Interviewer: The target is a PqqD family peptide modification chaperone from Raineyella: MNVGSDAKENPSCEQLGYRLADGVGAVEVDGIFYVAPVPQGPIRILAGSAAVIWRELITDGSAGTLADRVAGSVGVDVAEVRASVRMFIDELLRDGLLTRR

The starting nanobody, numbered sequentially, is: QVQLVESGGGSVQAGGSLRLSCAASGTTGNIRIVGWFRQAPGKEREGVAALRTRGGRTYYADSVKGRFTVSLDNAKNTVYLQMNSLKPEDTALYYCAASGFTSFDVLSVEVYGYWGQGTQVTVSA

The two are predicted to dock like this:
């Protein structure tokens, strides 16, 4: 589902999702992601569980299923990851590496 | 680029206290979580405590909960590990580690991309 944010005062009715911000590049080497604003920005390193969240996010940016997909990929209850997934997304948005679609 | 330097290690009798420091330098504004890890001889490196740099939320391994406190001094770009009621089993090389992103399982070594050289803590019976 995709809902327009400007059509109503309840934009959360829109399809909520994320995409890589314009001008941000990413490469993966041995399960670690190196992400940077192009052409000149600091390289950010995503490893371990952060790389897991990133991989699910970039594969499918849908906000409503992300935590479930992360939990499924590592075999844990979604309650164990939900807050961390939310915080991770907020950090990426704040840092300009991710944007809402 | 982030560099981490630990200090404050040493020898102490059981029941004593030590405070470890982790001074961060370089592009420290990108650090989102700092963790303390330890490695005893013959054992794997294990997470001890972690702190989010925004909001200050802390995490502790069960083995140290109630005895260790992690804290942040933003003005000095320094994270501390206050270790009270020390036991011989706390003897280890203690490492500071940092990540530019927080995640789940923040006491896992795999989350952290920056590491210090370590500082030795020895607790005598």

Designer: Every structure and binding outcome here comes from computation, not measurement.

Interviewer: Binder Thr102, in CDR3, rests against target Met87 and makes a backbone hydrogen bond to target Glu91. Is T102I predicted to bind better?

Designer: No, far worse, with no reliable pose. Isoleucine is probably too bulky here.

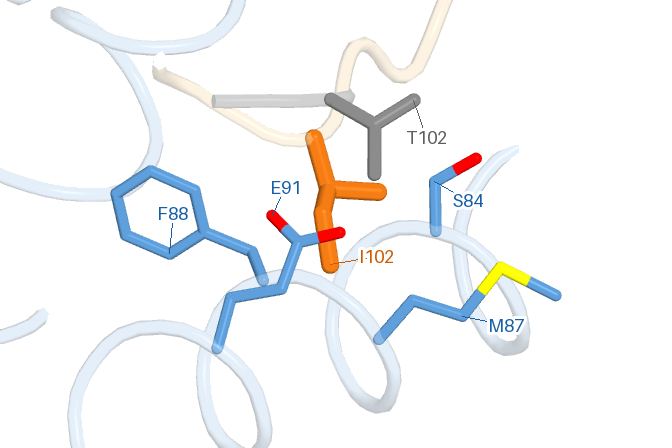
T102I overlaid on the reference pose near target Met87 and Glu91, with the old side chain gray, the new orange and target residues blue. Each close-up shows one of several predicted models, with close polar atoms joined by dashes; the text counts only contacts that most of the models share.

Interviewer: Binder Ser103 hydrogen-bonds to target Ser49, Ala50 and Ser84. Is the effect of S103K positive, negative or null?

Designer: Strongly negative, by prediction. No convincing pose emerges, perhaps because lysine is too long to fit.

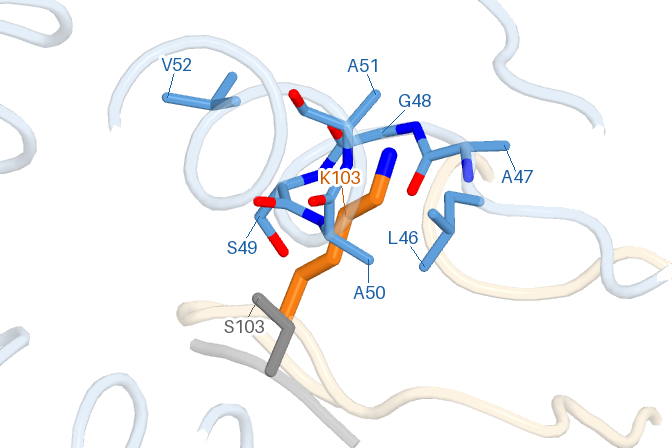
S103K overlaid on the reference pose near target Ser49 and Ala50.

Interviewer: Binder Phe104 nestles among target Ser49, Val52, Ile53, Val70, Val74 and Val81. Suppose I claim F104W binds better. Do you agree?

Designer: I disagree; it is predicted to bind worse. Tryptophan gains target Ser84 but loses target Val52, and binder Ser103 loses its hydrogen bonds to the target backbone. The larger ring may displace the loop.

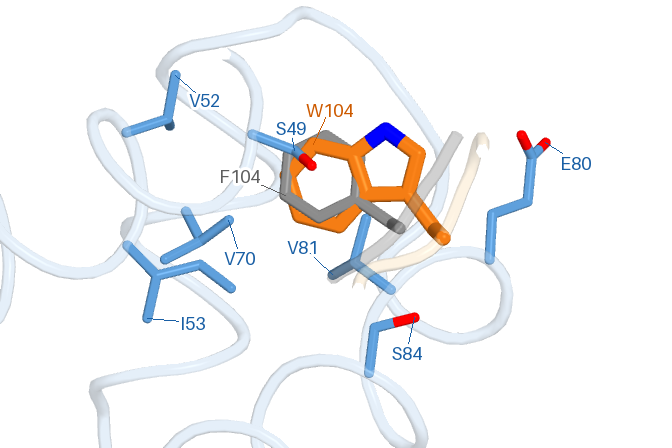
F104W among target Val52, Ile53, Val70 and Val81.

Interviewer: Back to binder Thr102, beside target Met87 and Glu91. What does T102S bring?

Designer: Improvement, as predicted binding goes, so this becomes the reference. Serine keeps those contacts and adds a side-chain hydrogen bond to target Glu91, which also gains a salt bridge with binder Arg32. Shedding the methyl group probably frees the hydroxyl to turn toward the acid.

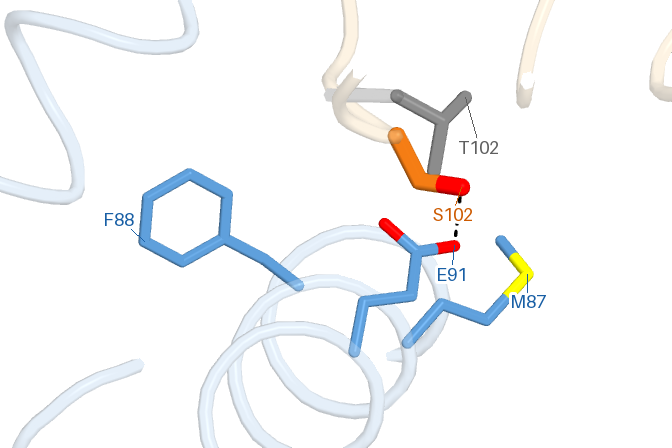
T102S beside target Met87, Phe88 and Glu91.

Interviewer: Binder Gly100 bonds through its backbone to target Arg44, binder Ser102 bonds to target Glu91, and binder Asp105 grazes target Ser49. Are G100D, S102G and D105K together likely to reinforce binding?

Designer: No, they are expected to undermine it. Aspartate forms a salt bridge with target Arg44, but glycine loses the hydroxyl bond and the packing against target Met87, and lysine finds no steady partner. The losses may outweigh the gain, though no single replacement can be blamed.

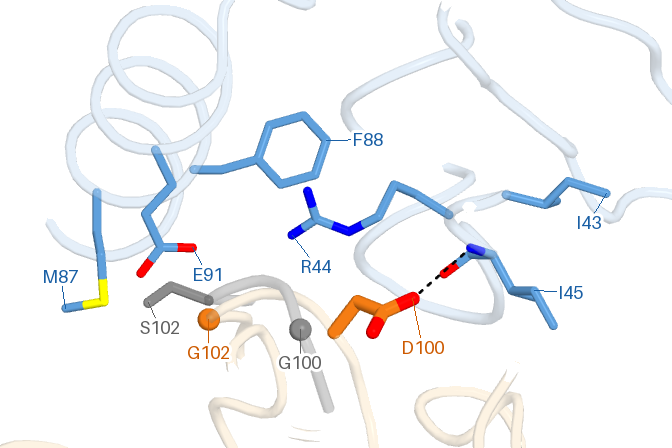
S102G and G100D with target Arg44, Met87 and Glu91.

Interviewer: Binder Arg54 lies near the like-charged target Arg94, binder Phe101 contacts target Leu46, Phe88 and Leu92, and binder Ser102 meets target Met87 and Glu91. How do R54W, F101W and S102R together affect affinity?

Designer: Predicted affinity drops sharply, leaving no dependable pose. Crowding is plausible, but the individual effects cannot be separated.

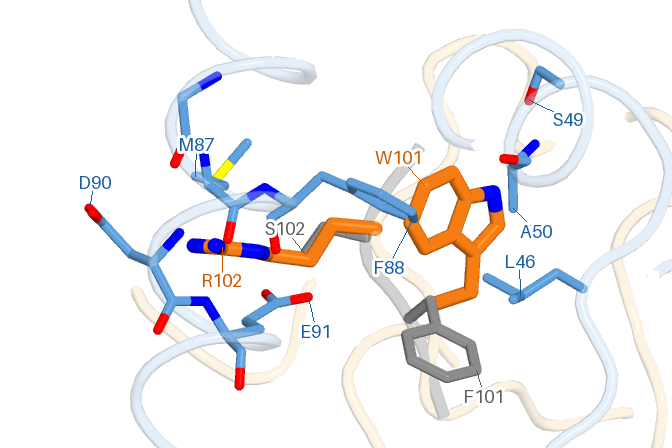
F101W and S102R overlaid on the reference pose near target Leu46, Phe88 and Glu91.

Interviewer: Binder Arg32, in CDR1, forms salt bridges with target Glu91 and Asp95. Is the R32H variant the better binder?

Designer: No, it is predicted worse. Histidine touches target Glu91 and hydrogen-bonds to target Asp95, but the salt bridges disappear. A shorter, mostly neutral side chain seems less suited to this acidic patch.

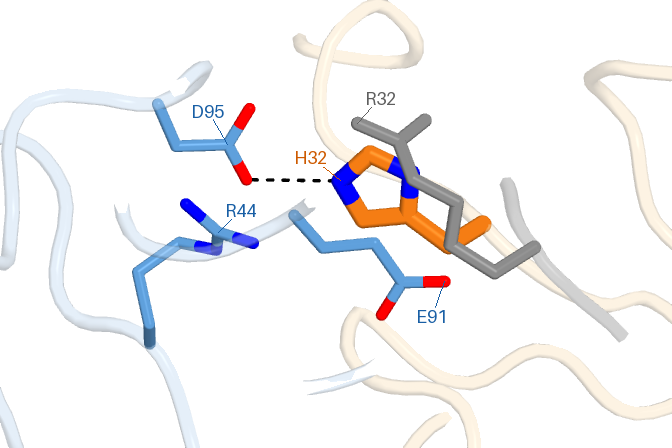
R32H near target Glu91 and Asp95.

Interviewer: Binder Glu110 only brushes target Ala47 and Gly48. Is E110T positive, negative or null for affinity?

Designer: Null in the prediction, so glutamate stays. Threonine makes a backbone-to-backbone hydrogen bond with target Gly48, which presumably needs no particular side chain.

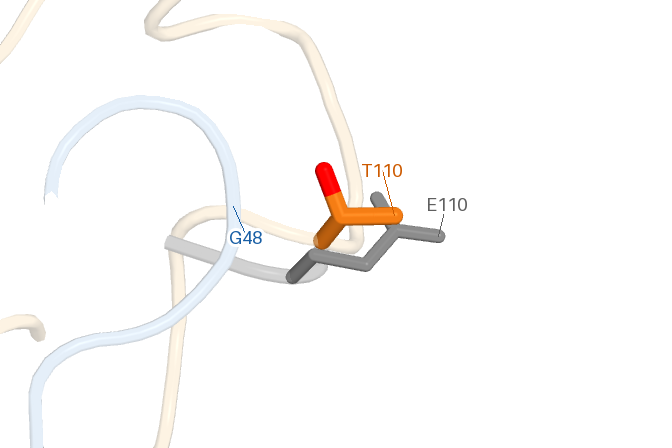
E110T beside target Gly48.

Interviewer: R32I also replaces the binder arginine bridging target Glu91 and Asp95. Would you agree that it binds better?

Designer: I disagree; modelled binding is far worse. Isoleucine still touches target Glu91 but offers neither charge nor side-chain hydrogen bonds, which may explain why it costs more than histidine.

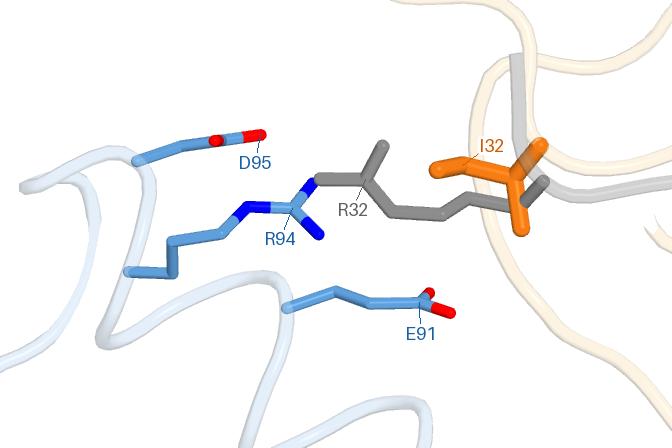
R32I near target Glu91, Arg94 and Asp95.

Interviewer: Binder Phe101 sits against target Arg44, Leu46, Phe88, Leu92 and Leu97. What is the consequence of F101Y?

Designer: None predicted, and phenylalanine stays. Tyrosine hydrogen-bonds to target Asp95, while binder Arg32 loses its salt bridge to that residue. Gain and loss may cancel.

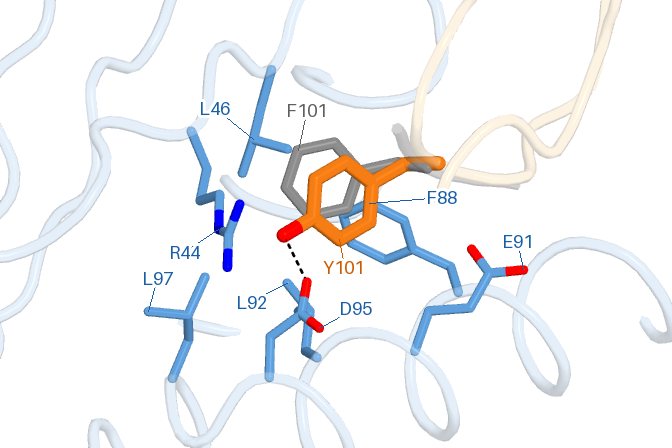
F101Y among target Leu46, Phe88, Leu92 and Asp95.

Interviewer: Binder Asn30 skims target Arg44 and Asp95, binder Ser103 hydrogen-bonds to target Ser49, and binder Tyr114 has no steady contact. Are N30L, S103A and Y114T likely to reinforce the interaction?

Designer: Yes, they are predicted to, and all three join the reference. Leucine lies against target Arg44, alanine keeps contact with target Ser49, Ala50 and Ser84, and threonine has no steady partner. The hydroxyl at binder position 103 appears dispensable, but the credit belongs to the set.

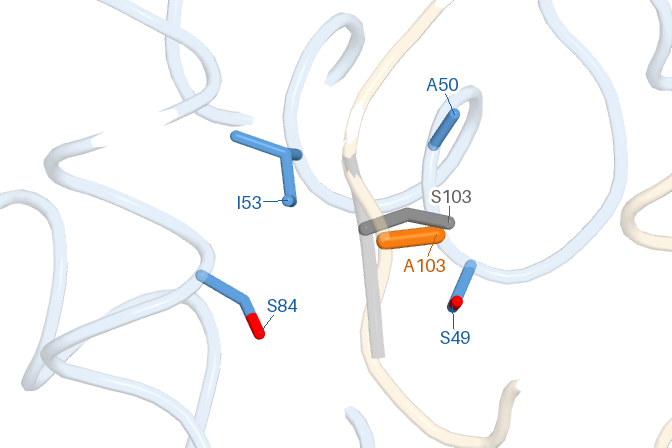
S103A beside target Ser49, Ala50 and Ser84.

Interviewer: Binder Gly113 makes no lasting target contact. How do you evaluate G113P?

Designer: Computed affinity increases, making this the reference. Proline rests on target Ile45, probably helping through hydrophobic contact and perhaps by stiffening CDR3.

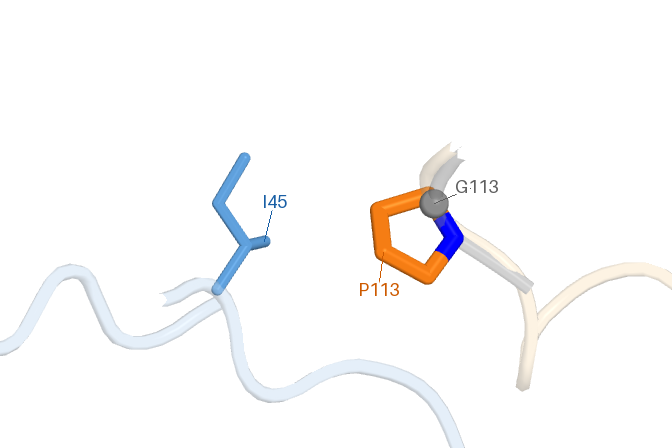
G113P beside target Ile45.

Interviewer: Binder Ile33 has no regular partner on the target. Is I33V predicted to bind better?

Designer: No, comparably, so isoleucine stays. Valine makes no steady contact either, which probably explains the indifference.

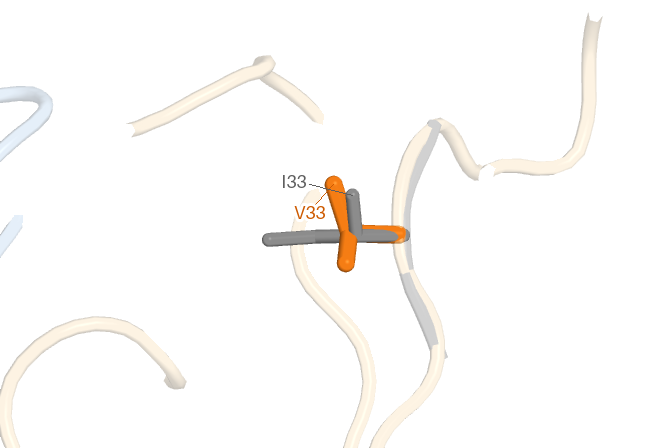
I33V, with no target residue close enough to draw.

Interviewer: Binder Val111 lightly touches target Ala47, Gly48 and Ser49. Is the effect of V111N positive, negative or null?

Designer: Null, as computed, and valine remains. Asparagine hydrogen-bonds to the backbone of target Ser49, but binder Arg52 loses its bond to target Ser84, possibly an even trade.

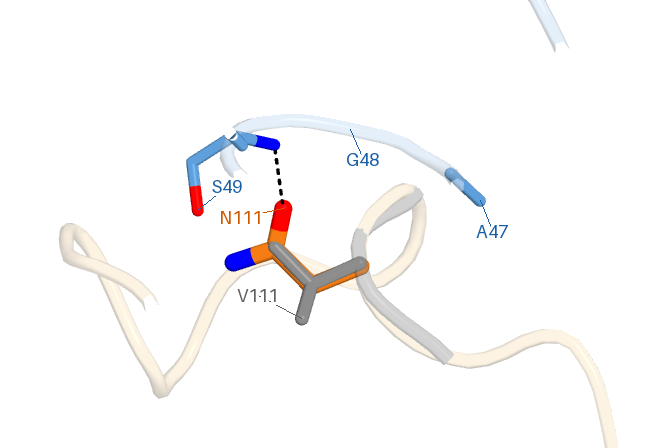
V111N near target Ala47, Gly48 and Ser49.

Interviewer: Binder Ser102 touches target Met87 and hydrogen-bonds to target Glu91. My claim is that S102D binds better. Agree or disagree?

Designer: Disagree; it is predicted far worse, without a trustworthy pose. Aspartate would put a negative charge beside target Glu91, so repulsion is likely.

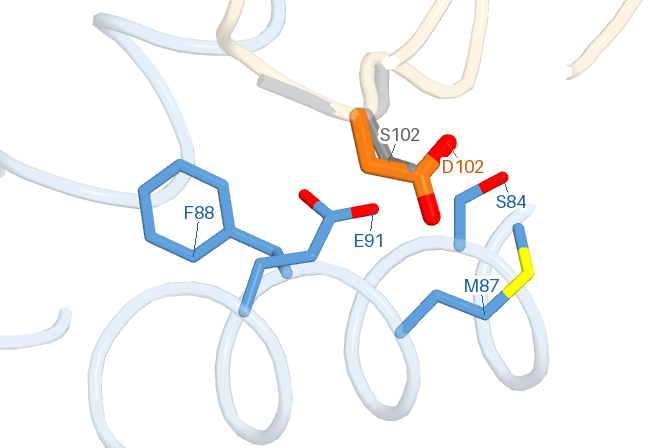
S102D overlaid on the reference pose near target Met87 and Glu91.

Interviewer: Binder Ser102, Asp105 and Pro113 respectively bond to target Glu91, graze target Ser49 and rest on target Ile45. What word sums up S102I, D105K and P113I together?

Designer: Decline, a steep one in predicted binding, with no settled pose. That fits the earlier result for isoleucine at binder position 102, though the other replacements may contribute.

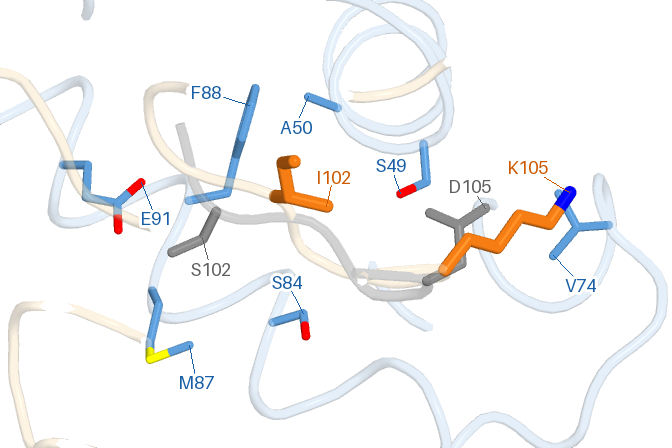
S102I and D105K overlaid on the reference pose near target Ser49, Met87 and Glu91.

Interviewer: Binder Phe104 occupies the pocket lined by target Val52, Ile53, Val70, Val74 and Val81. Is F104L likely to reinforce binding?

Designer: No, it is expected to weaken it greatly. Leucine keeps target Ser49, Ile53 and Val81 but misses target Val52, Val70 and Val74. It seems to underfill a pocket that tryptophan overfills.

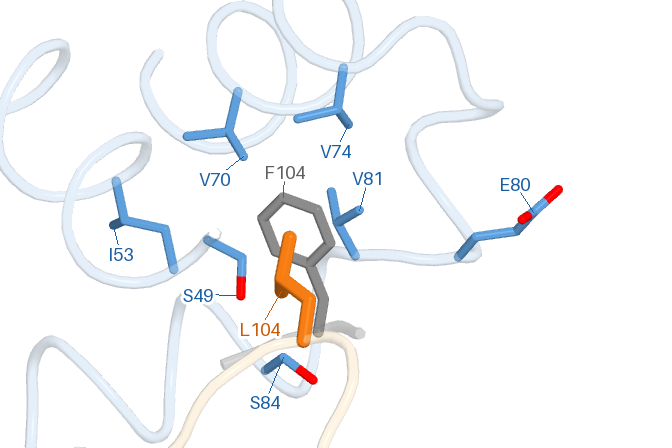
F104L among target Ile53, Val70, Val74 and Val81.

Interviewer: Which design comes out best overall?

Designer: The one carrying N30L, T102S, S103A, G113P and Y114T, predicted to bind far better than the start, with a confidently modelled interface: QVQLVESGGGSVQAGGSLRLSCAASGTTGLIRIVGWFRQAPGKEREGVAALRTRGGRTYYADSVKGRFTVSLDNAKNTVYLQMNSLKPEDTALYYCAASGFSAFDVLSVEVYPTWGQGTQVTVSA

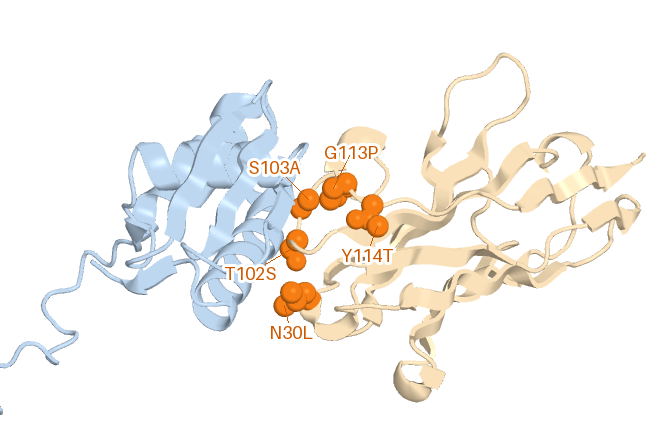
The final complex, with the target pale blue, the binder pale orange and side chains that differ from the start as orange spheres.

Interviewer: What does this target want from a binder?

Designer: The predictions favor an interface built around binder positions 101 to 104, with two aromatic rings flanking two small residues. Position 101 takes phenylalanine or tyrosine against target Leu46, Phe88 and Leu92. Position 102 prefers serine, whose hydroxyl reaches target Glu91. Position 103 accepts alanine or serine, and 104 prefers phenylalanine in the valine-rich pocket.

Around that core, they favor binder Arg32 facing target Glu91 and Asp95, and binder Pro113 against target Ile45. Binder Leu30 is supported only as part of a set. They disfavor bulky or charged residues at binder positions 102 and 103, resizing 104, and removing the positive charge at 32. An added hydrogen bond or salt bridge need not raise predicted affinity, especially when existing contacts are lost.